# Fitting a minibinder to Centromere protein X

This site on Centromere protein X from Lophotrochozoa poses a problem of both shape and polarity. Its helices present leucines, valines and phenylalanines interspersed with charged and polar groups. A binder has to cover the oily surface without stranding those groups away from water or a partner.

Target sequence: MKVETVKKLVQENLKDDKSKITADAVLLITEVLNVFVAEAACRSAKQADRDSSPVVTREQFEKILPQLVSFGFLTVNDASQEMDPKPRHN

Starting binder, a 74-residue design with three helices: MSPSEKFESAVKDALKKFKKNKGDDESDKEAFKELVSAIAGLTVQVVRKALDKIGEDEPLTAEELEEILENVFA

A model of the two together, with the target as the first chain:
């Protein structure tokens, strides 16, 4: 995924009065998204293997989609807690 | 190493690099939260947009799917 594409997406995804996104932040997001894309492709291929399919189709992608979304969200949230942990109630 | 471990490491490394250049005032805390939200939101958007790009019966290799995902917003 190209850095310029990510920059535009970040600006659209943020409700932005001013462009406050640094070039460093865009680069960091781009690296993470490229790794996430590889994860998505890998999970789809594993699903095709489980389905005894020699190819990936939309069916395989749809099957892994809920787990992939959960994985992306939880991974980011858990990592952010390690950087700035807040105690939770028991 | 599994791909899941690679993504987790990539996220942690990105967040660590971001905080390394920041102080601990409220502006820096807000910027960090915005970065976390952007990464989480964009990962979801990649997945949702990809459904629109993959043909219903289109046979793909893993590499072809990865290329579709890399260009999902092109």
């Amino acid at each position: 995924m190209k850095v310029e594409t990510v920059k535009k997406l970040v600006q659209e995804n943020l409700k932005d009065d001013k462009s406050k996104i640094t070039a460093d932040a865009v680069l960091l997001i781009t690296e993470v998204l490229n790794v996430f894309v590889a994860e998505a492709a890998c999970r789809s291929a594993k699903q095709a293997d489980r389905d005894s399919s020699p190819v990936v189709t939309r069916e395989q992608f749809e099957k892994i989609l809920p787990q992939l979304v959960s994985f992306g969200f939880l991974t980011v949230n858990d990592a952010s807690q390690e950087m700035d942990p807040k105690p939770r109630h028991n | 190493m599994s791909p899941s471990e690679k993504f987790e490491s990539a996220v942690k490394d990105a967040l660590k690099k971001f905080k390394k250049n920041k102080g601990d005032d409220e502006s820096d805390k807000e910027a960090f939260k915005e970065l976390v939200s952007a990464i989480a939101g964009l990962t979801v958007q990649v997945v949702r947009k990809a459904l629109d790009k993959i043909g219903e019966d289109e046979p793909l290799t893993a590499e072809e799917l990865e290329e579709i995902l890399e260009n999902v917003f092109a």

All structures here are computed, and every binding outcome is a prediction drawn from them rather than a measurement. Each variant carries mutations in the binder and is compared with the parent, the best design so far.

## L to I at position 42

Is this mutation predicted to let the binder engage the target more strongly? No, less strongly.

In the binder's second helix, L42 rests against the target's L9 and L33. Isoleucine keeps these neighbours and adds target V10 and N13, but binder F7 loses target V35 and F71. Branching closer to the backbone may disturb the fit well beyond the mutated position.

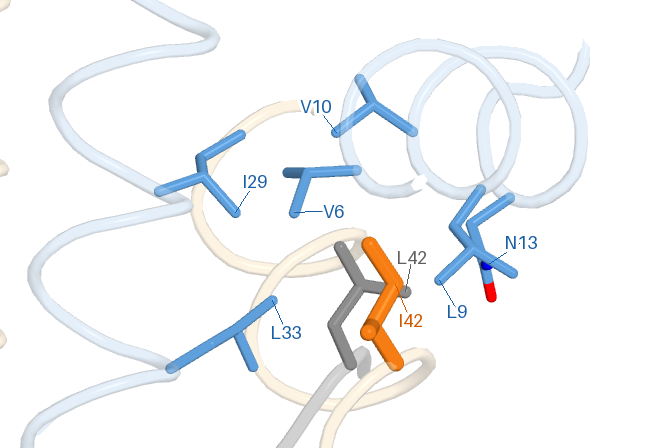
L to I at position 42 beside target L9, V10, N13 and L33, with the old side chain gray, the new one orange and target residues blue. Throughout, dashed lines are the polar contacts of just the one model drawn; a bond that most other predictions lack is treated as absent in the text.

## V to Y at position 44

Does the modelled binding come out tighter, looser or the same? About the same, so the parent stays.

Binder V44, in the second helix, only grazes target V69, and tyrosine finds no lasting partner. A hydrogen bond from binder S4 to target R43 disappears at no evident cost. Position 44 probably lies too far toward the edge to matter much.

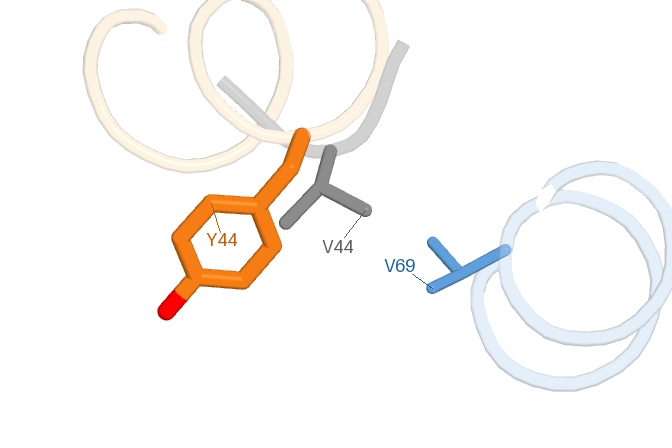
V to Y at position 44, with target V69.

## S to E at position 4, F to K at position 32, L to I at position 69

True or false: this variant is expected to outperform the parent. False, it falls far short.

In the first helix, binder E4 forms a salt bridge with target R43 but gives up serine's hydrogen bonds to target E39. In the second, K32 keeps target M83 but loses S80. In the third, I69 keeps target V37 and F61 but loses A40. The new charge pair may not repay these losses, though no mutation can be singled out.

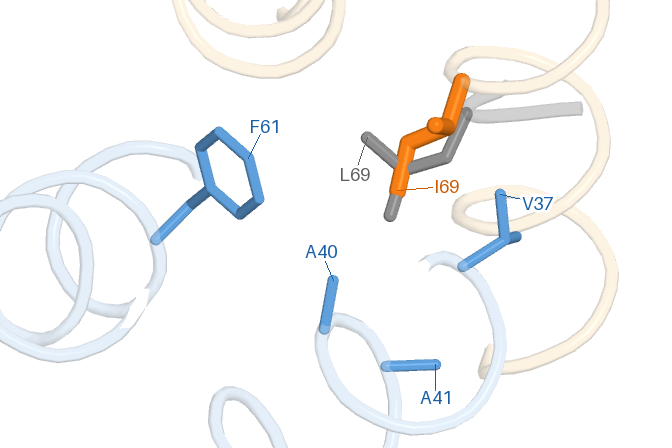
L to I at position 69, with target V37, A40, A41 and F61.

## L to W at position 42, E to S at position 56, E to S at position 70

Does predicted binding go down after these mutations? Yes, sharply, and no reliable complex emerges.

Binder E56, in a loop, and E70, in the third helix, hardly reach the target in the parent, whereas L42 sits against target L9 and L33. Tryptophan's bulk is a plausible culprit, since even isoleucine fares worse there, but the serines may contribute.

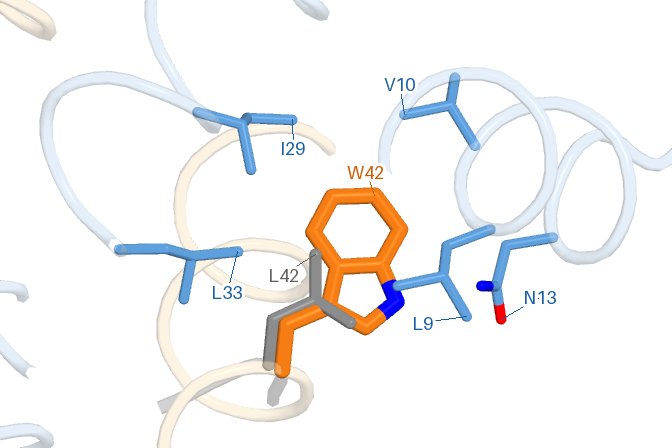
L to W at position 42, with target L9, V10, N13, I29 and L33.

## L to I at position 35

Would this mutation strengthen the binder's modelled grip? No, it weakens it.

Either side chain at this position in the binder's second helix touches target I29, and binder I39 now joins in. The contacts do not explain the decline. Isoleucine's lower preference for helices is one possibility.

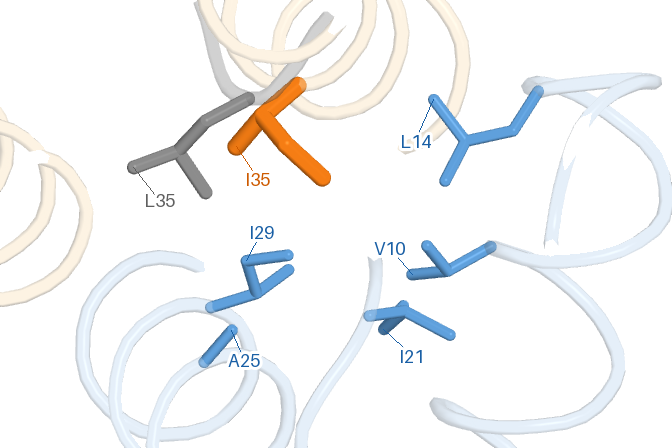
L to I at position 35, with target V10, L14, I21, A25 and I29.

## K to H at position 17

Is predicted binding increased, decreased or unchanged? Increased, and this variant becomes the parent.

Binder K17, in the first helix, lies against target L28. Histidine reaches both L28 and A25, and a compact, mostly neutral ring may suit these nonpolar neighbours better than a flexible charged chain. Binder A10 and V11 also gain target V32, although binder F18 loses L28 and binder E34 comes near the similarly charged target D16.

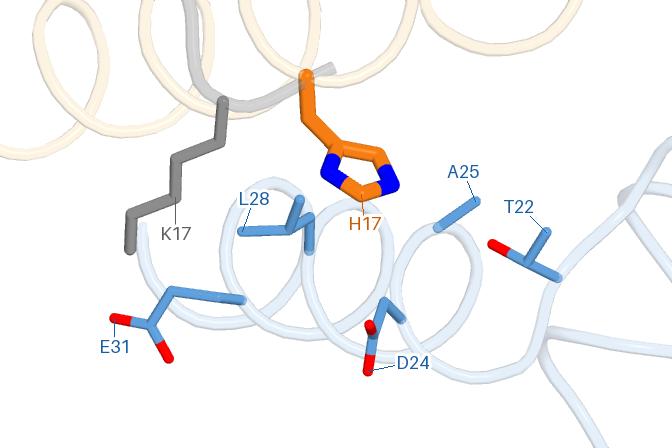
K to H at position 17, with target T22, D24, A25, L28 and E31.

## E to Q at position 34, Q to G at position 45, L to A at position 60

Should these mutations let the binder engage the target more strongly? No, far less strongly in the prediction.

In the binder's second helix, Q34 removes the repulsion with target D16, but G45 gives up a hydrogen bond to target N13. In the loop, A60 loses both the packing and the backbone hydrogen bond that leucine makes with target V56. The whole binder shifts, perhaps because that loop attachment is gone or because glycine loosens the helix.

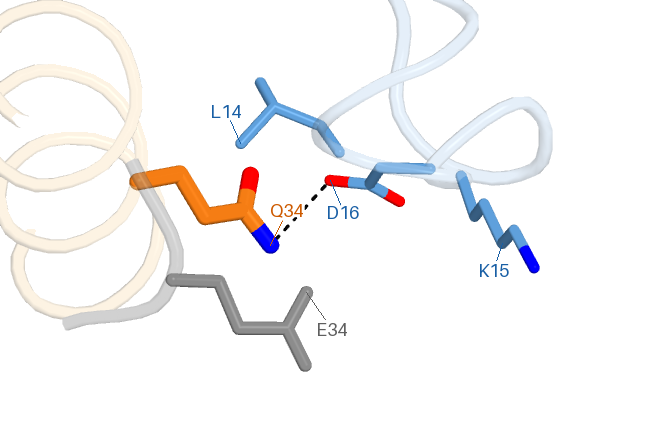
E to Q at position 34, with target L14, K15 and D16.

## L to Y at position 69

What is the computed verdict: tighter, looser or the same? Much looser, with no dependable placement of the binder.

Binder L69 extends from the third helix to target V37 and F61. Tyrosine brings a rigid ring and a hydroxyl to this nonpolar spot, which probably lacks the room or a suitable polar partner.

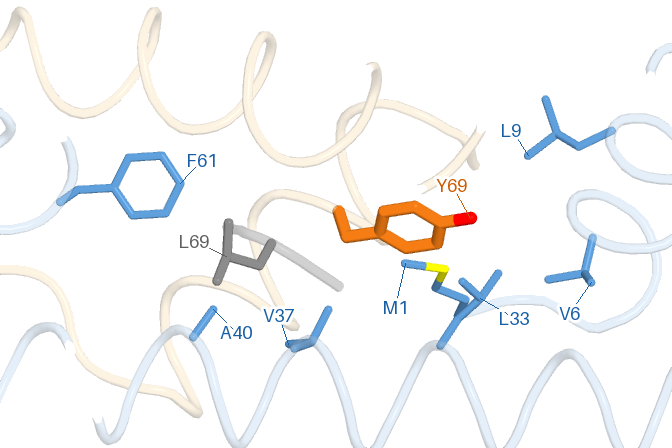
L to Y at position 69, laid onto the parent's pose, with target V37, A40, F61 and neighbours.

## L to I at position 15, I to E at position 54, E to S at position 66

True or false: this variant would beat the parent in predicted binding. False, it does far worse, and its pose is uncertain.

In the parent, binder L15 in the first helix meets target A79, S80 and M83, loop residue I54 meets target R58 and F61, and E66 in the third helix meets target V37 and A38. Glutamate at 54 could in principle pair with the arginine, but would suit the phenylalanine poorly. Any of these mutations could be responsible.

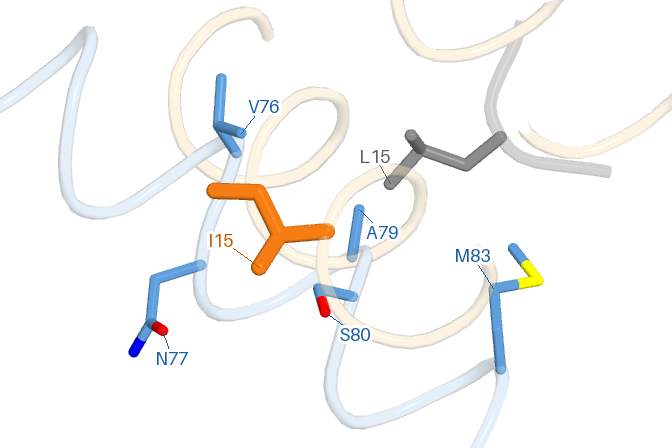
L to I at position 15, laid onto the parent's pose, with target V76, A79, S80 and M83.

## E to R at position 66

Is binding expected to drop? Yes, a long way.

Binder E66 touches target V37 and A38, while arginine touches A38 and A41. Across the interface, binder S4 loses its backbone hydrogen bond to target E39 and binder F7 loses target V35 and F71, despite a new salt bridge between binder K6 and target E39. The longer, oppositely charged side chain may unsettle how the first helix sits.

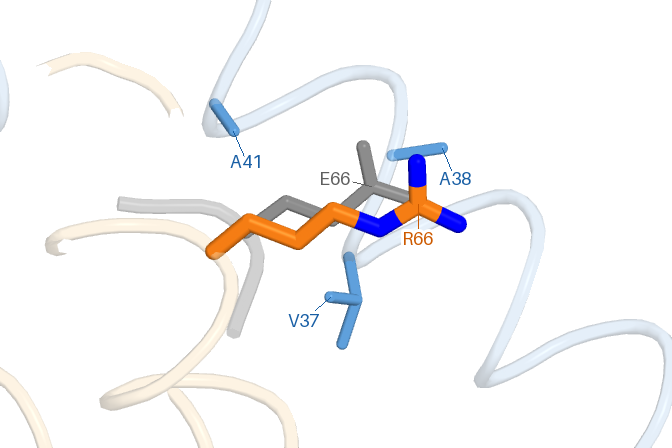
E to R at position 66, with target V37, A38 and A41.

## P to M at position 3, K to Q at position 19, L to N at position 51

Would these mutations firm up the predicted grip? No, they weaken it greatly, leaving no trustworthy pose.

In the parent's first helix, P3 meets target A38, E39 and C42, and K19 meets target M83. Binder L51, in the second helix, lies against target F61 and L65 and hydrogen-bonds through its backbone to target R58. Polar asparagine in that oily patch is the likeliest problem, although it is not tested alone.

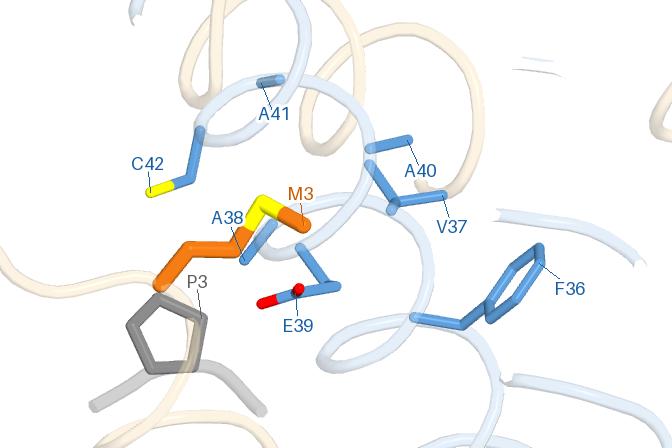
P to M at position 3, laid onto the parent's pose, with target A38, E39, C42 and neighbours.

## A to Q at position 40

Is the computed effect an increase, a decrease or no change in binding? An increase, so this mutation is carried forward.

Binder A40, in the second helix, scarcely reaches target F73 and V76. Glutamine lies against both and hydrogen-bonds to the backbone of target F73 and to target N77. It appears to fill unused space while bringing an amide to polar groups that can pair with it.

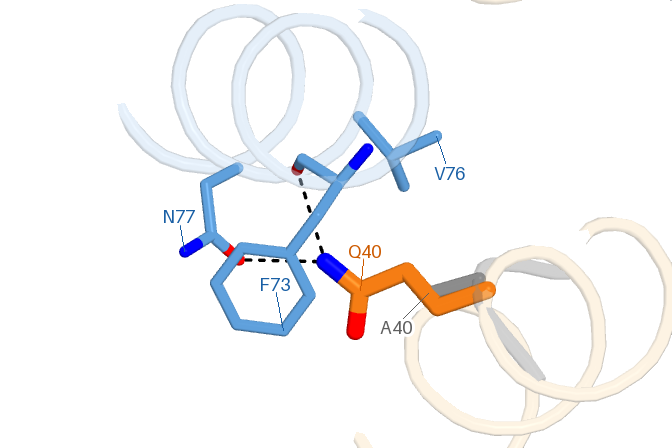
A to Q at position 40, with target F73, V76 and N77.

## V to A at position 36

Will the binder engage the target more strongly in the model? No, much less strongly.

Binder V36, a turn away from Q40, fits against target V76 and S80, which alanine only brushes. Binder P3 also loses target A38, E39 and C42. Removing valine's methyl groups probably leaves a gap and lets the binder settle differently.

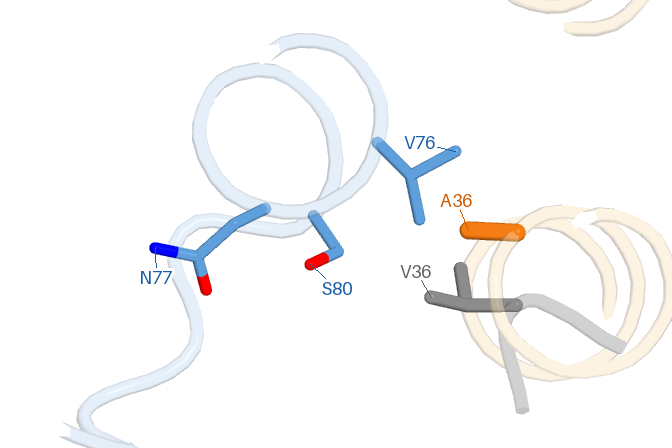
V to A at position 36, with target V76, N77 and S80.

## P to L at position 3, K to R at position 6, I to L at position 54

Tighter, looser or the same in the prediction? Tighter, and the new parent keeps all three mutations.

In the binder's first helix, L3 retains proline's neighbours, target A38, E39 and C42. R6 forms a salt bridge with target E31, where lysine merely skims target V35. In the loop, L54 still meets target R58 and F61. The salt bridge is an appealing explanation, but the leucines may share the credit. The gain comes even though binder Q40 loses its bond to target N77.

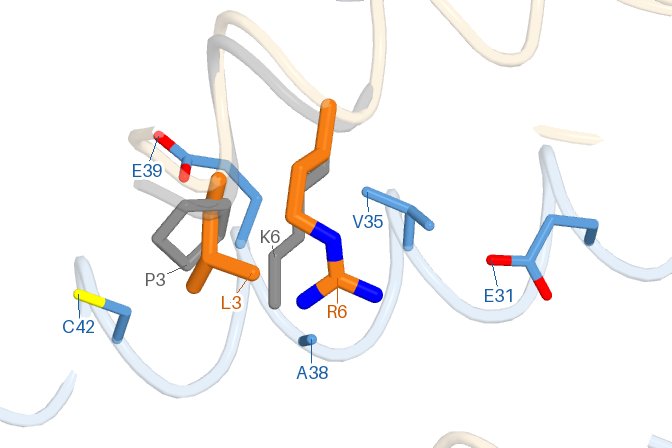
P to L at position 3 and K to R at position 6, with target E31, V35, A38, E39 and C42.

## A to F at position 14, L to I at position 15, F to L at position 73

True or false: this variant is predicted to bind better than the parent. False, it binds far worse in the model.

In the binder's first helix, F14 adds target I29 to L28, and I15 adds target M83 to A79 and S80. Near the binder's tail, L73 keeps target M1 and L9 but loses T5, while binder I39 loses target V76. The enlarged first helix may prop the interface open, though the cause is unresolved.

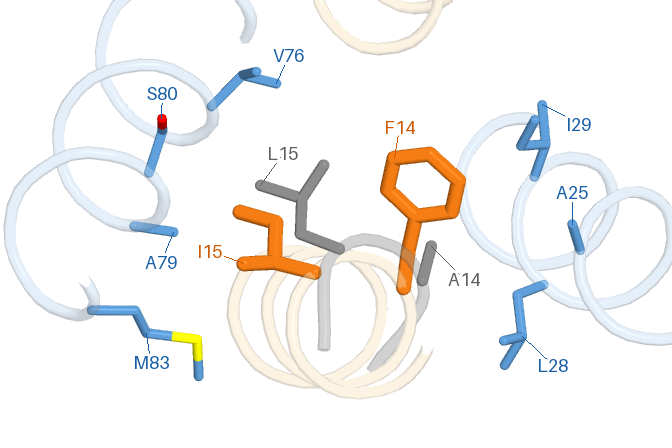
L to I at position 15 and A to F at position 14, with target L28, I29, A79, S80 and M83.

## V to L at position 47

Does the computed binding fall? No, it stays about level, and the parent is kept.

Binder V47, in the second helix, touches target L65 and V69. Leucine extends to target F36, F61 and L68 as well, but binder L51 loses its backbone bond to target R58, and binder F7 and I39 lose some packing. Local gains and distant losses may cancel.

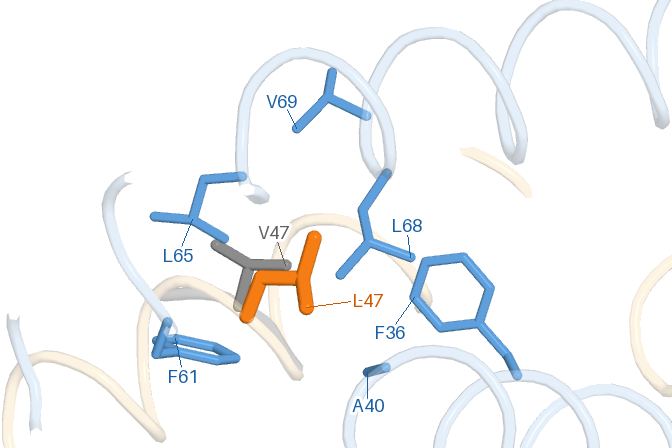
V to L at position 47, with target F36, F61, L65, L68 and V69.

## Q to F at position 40, T to R at position 43, E to L at position 70

Are these mutations expected to strengthen the grip? No, they weaken it severely.

Binder F40 touches target F36, G72 and F73 but cannot make glutamine's hydrogen bond to the target backbone. Binder R43 loses threonine's contact with target F36 and finds no steady replacement. Binder L70 trades target V37 for M1. The neighbouring losses at 40 and 43 plausibly matter most, but neither is isolated.

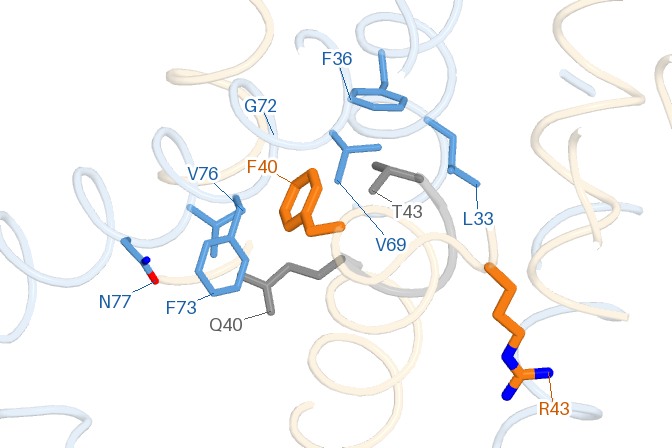
Q to F at position 40 and T to R at position 43, with target F36, G72, F73, V76 and N77.

## T to I at position 43, A to E at position 50, F to Y at position 73

Is modelled binding increased, decreased or unchanged? Decreased, by a wide margin.

Binder I43 keeps target F36 and adds G72. Binder E50, also in the second helix, puts a charge where alanine meets target F61. Binder Y73 loses phenylalanine's hold on target M1, T5 and L9. Added polarity at these largely oily sites may be the cost, though the mutations cannot be separated.

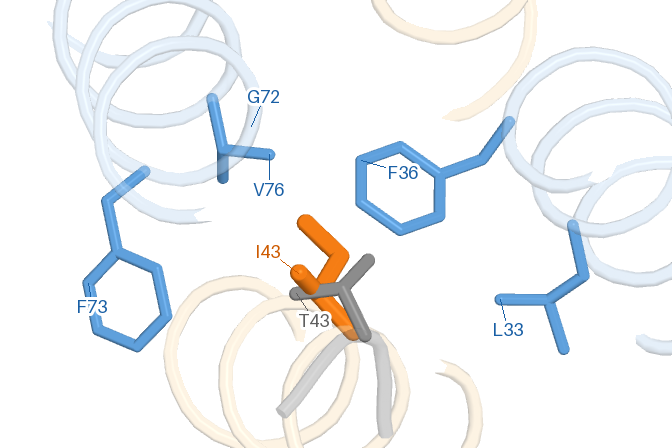
T to I at position 43, with target L33, F36, G72, F73 and V76.

## The resulting design and what this target favors

The best design overall carries P to L at position 3, K to R at position 6, K to H at position 17, A to Q at position 40 and I to L at position 54. It is predicted to bind far better than the starting design, with a confidently modelled interface.

Final sequence: MSLSERFESAVKDALKHFKKNKGDDESDKEAFKELVSAIQGLTVQVVRKALDKLGEDEPLTAEELEEILENVFA

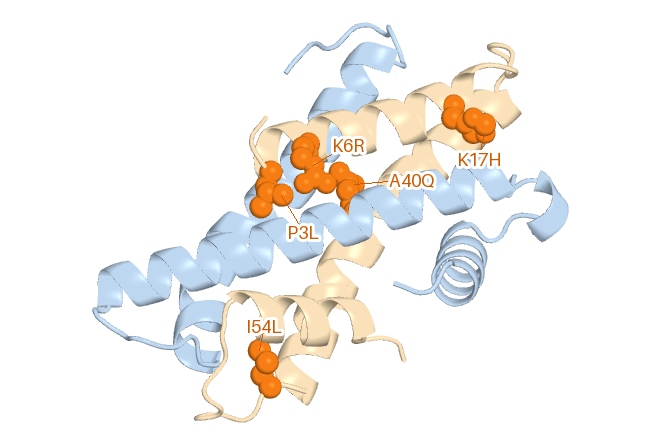
The final complex, with the target pale blue, the binder pale orange and side chains that differ from the start as orange spheres.

The predictions favor a broad, closely fitted nonpolar surface. Binder F7 and V11, never mutated here, cover the target patch around V32, F36 and V76. Single mutations support keeping valine at binder position 36, leucine at 35, 42 and 69, and glutamate at 66. Position 47 accepts valine or leucine, and peripheral position 44 tolerates tyrosine. Binder L51 and L54 against target F61, L60 against target V56, and F73 against target L9 also carry the modelled interface, though their individual worth is untested.

Polar groups are favored where they find a partner. In the final model, binder H17 hydrogen-bonds to target T22 while lying against L28, and binder Q40 bonds to the backbone of target F73. Binder R6 pairs with target E31, although its benefit is seen only in combination.

The predictions argue against shrinking binder position 36, swapping leucine for isoleucine at 35 or 42, and placing tyrosine at 69 or arginine at 66. More tentatively, they discourage polar side chains against target F61. Extra contacts at a mutated position are no guarantee of better predicted binding, because the rest of the interface has to stay seated too.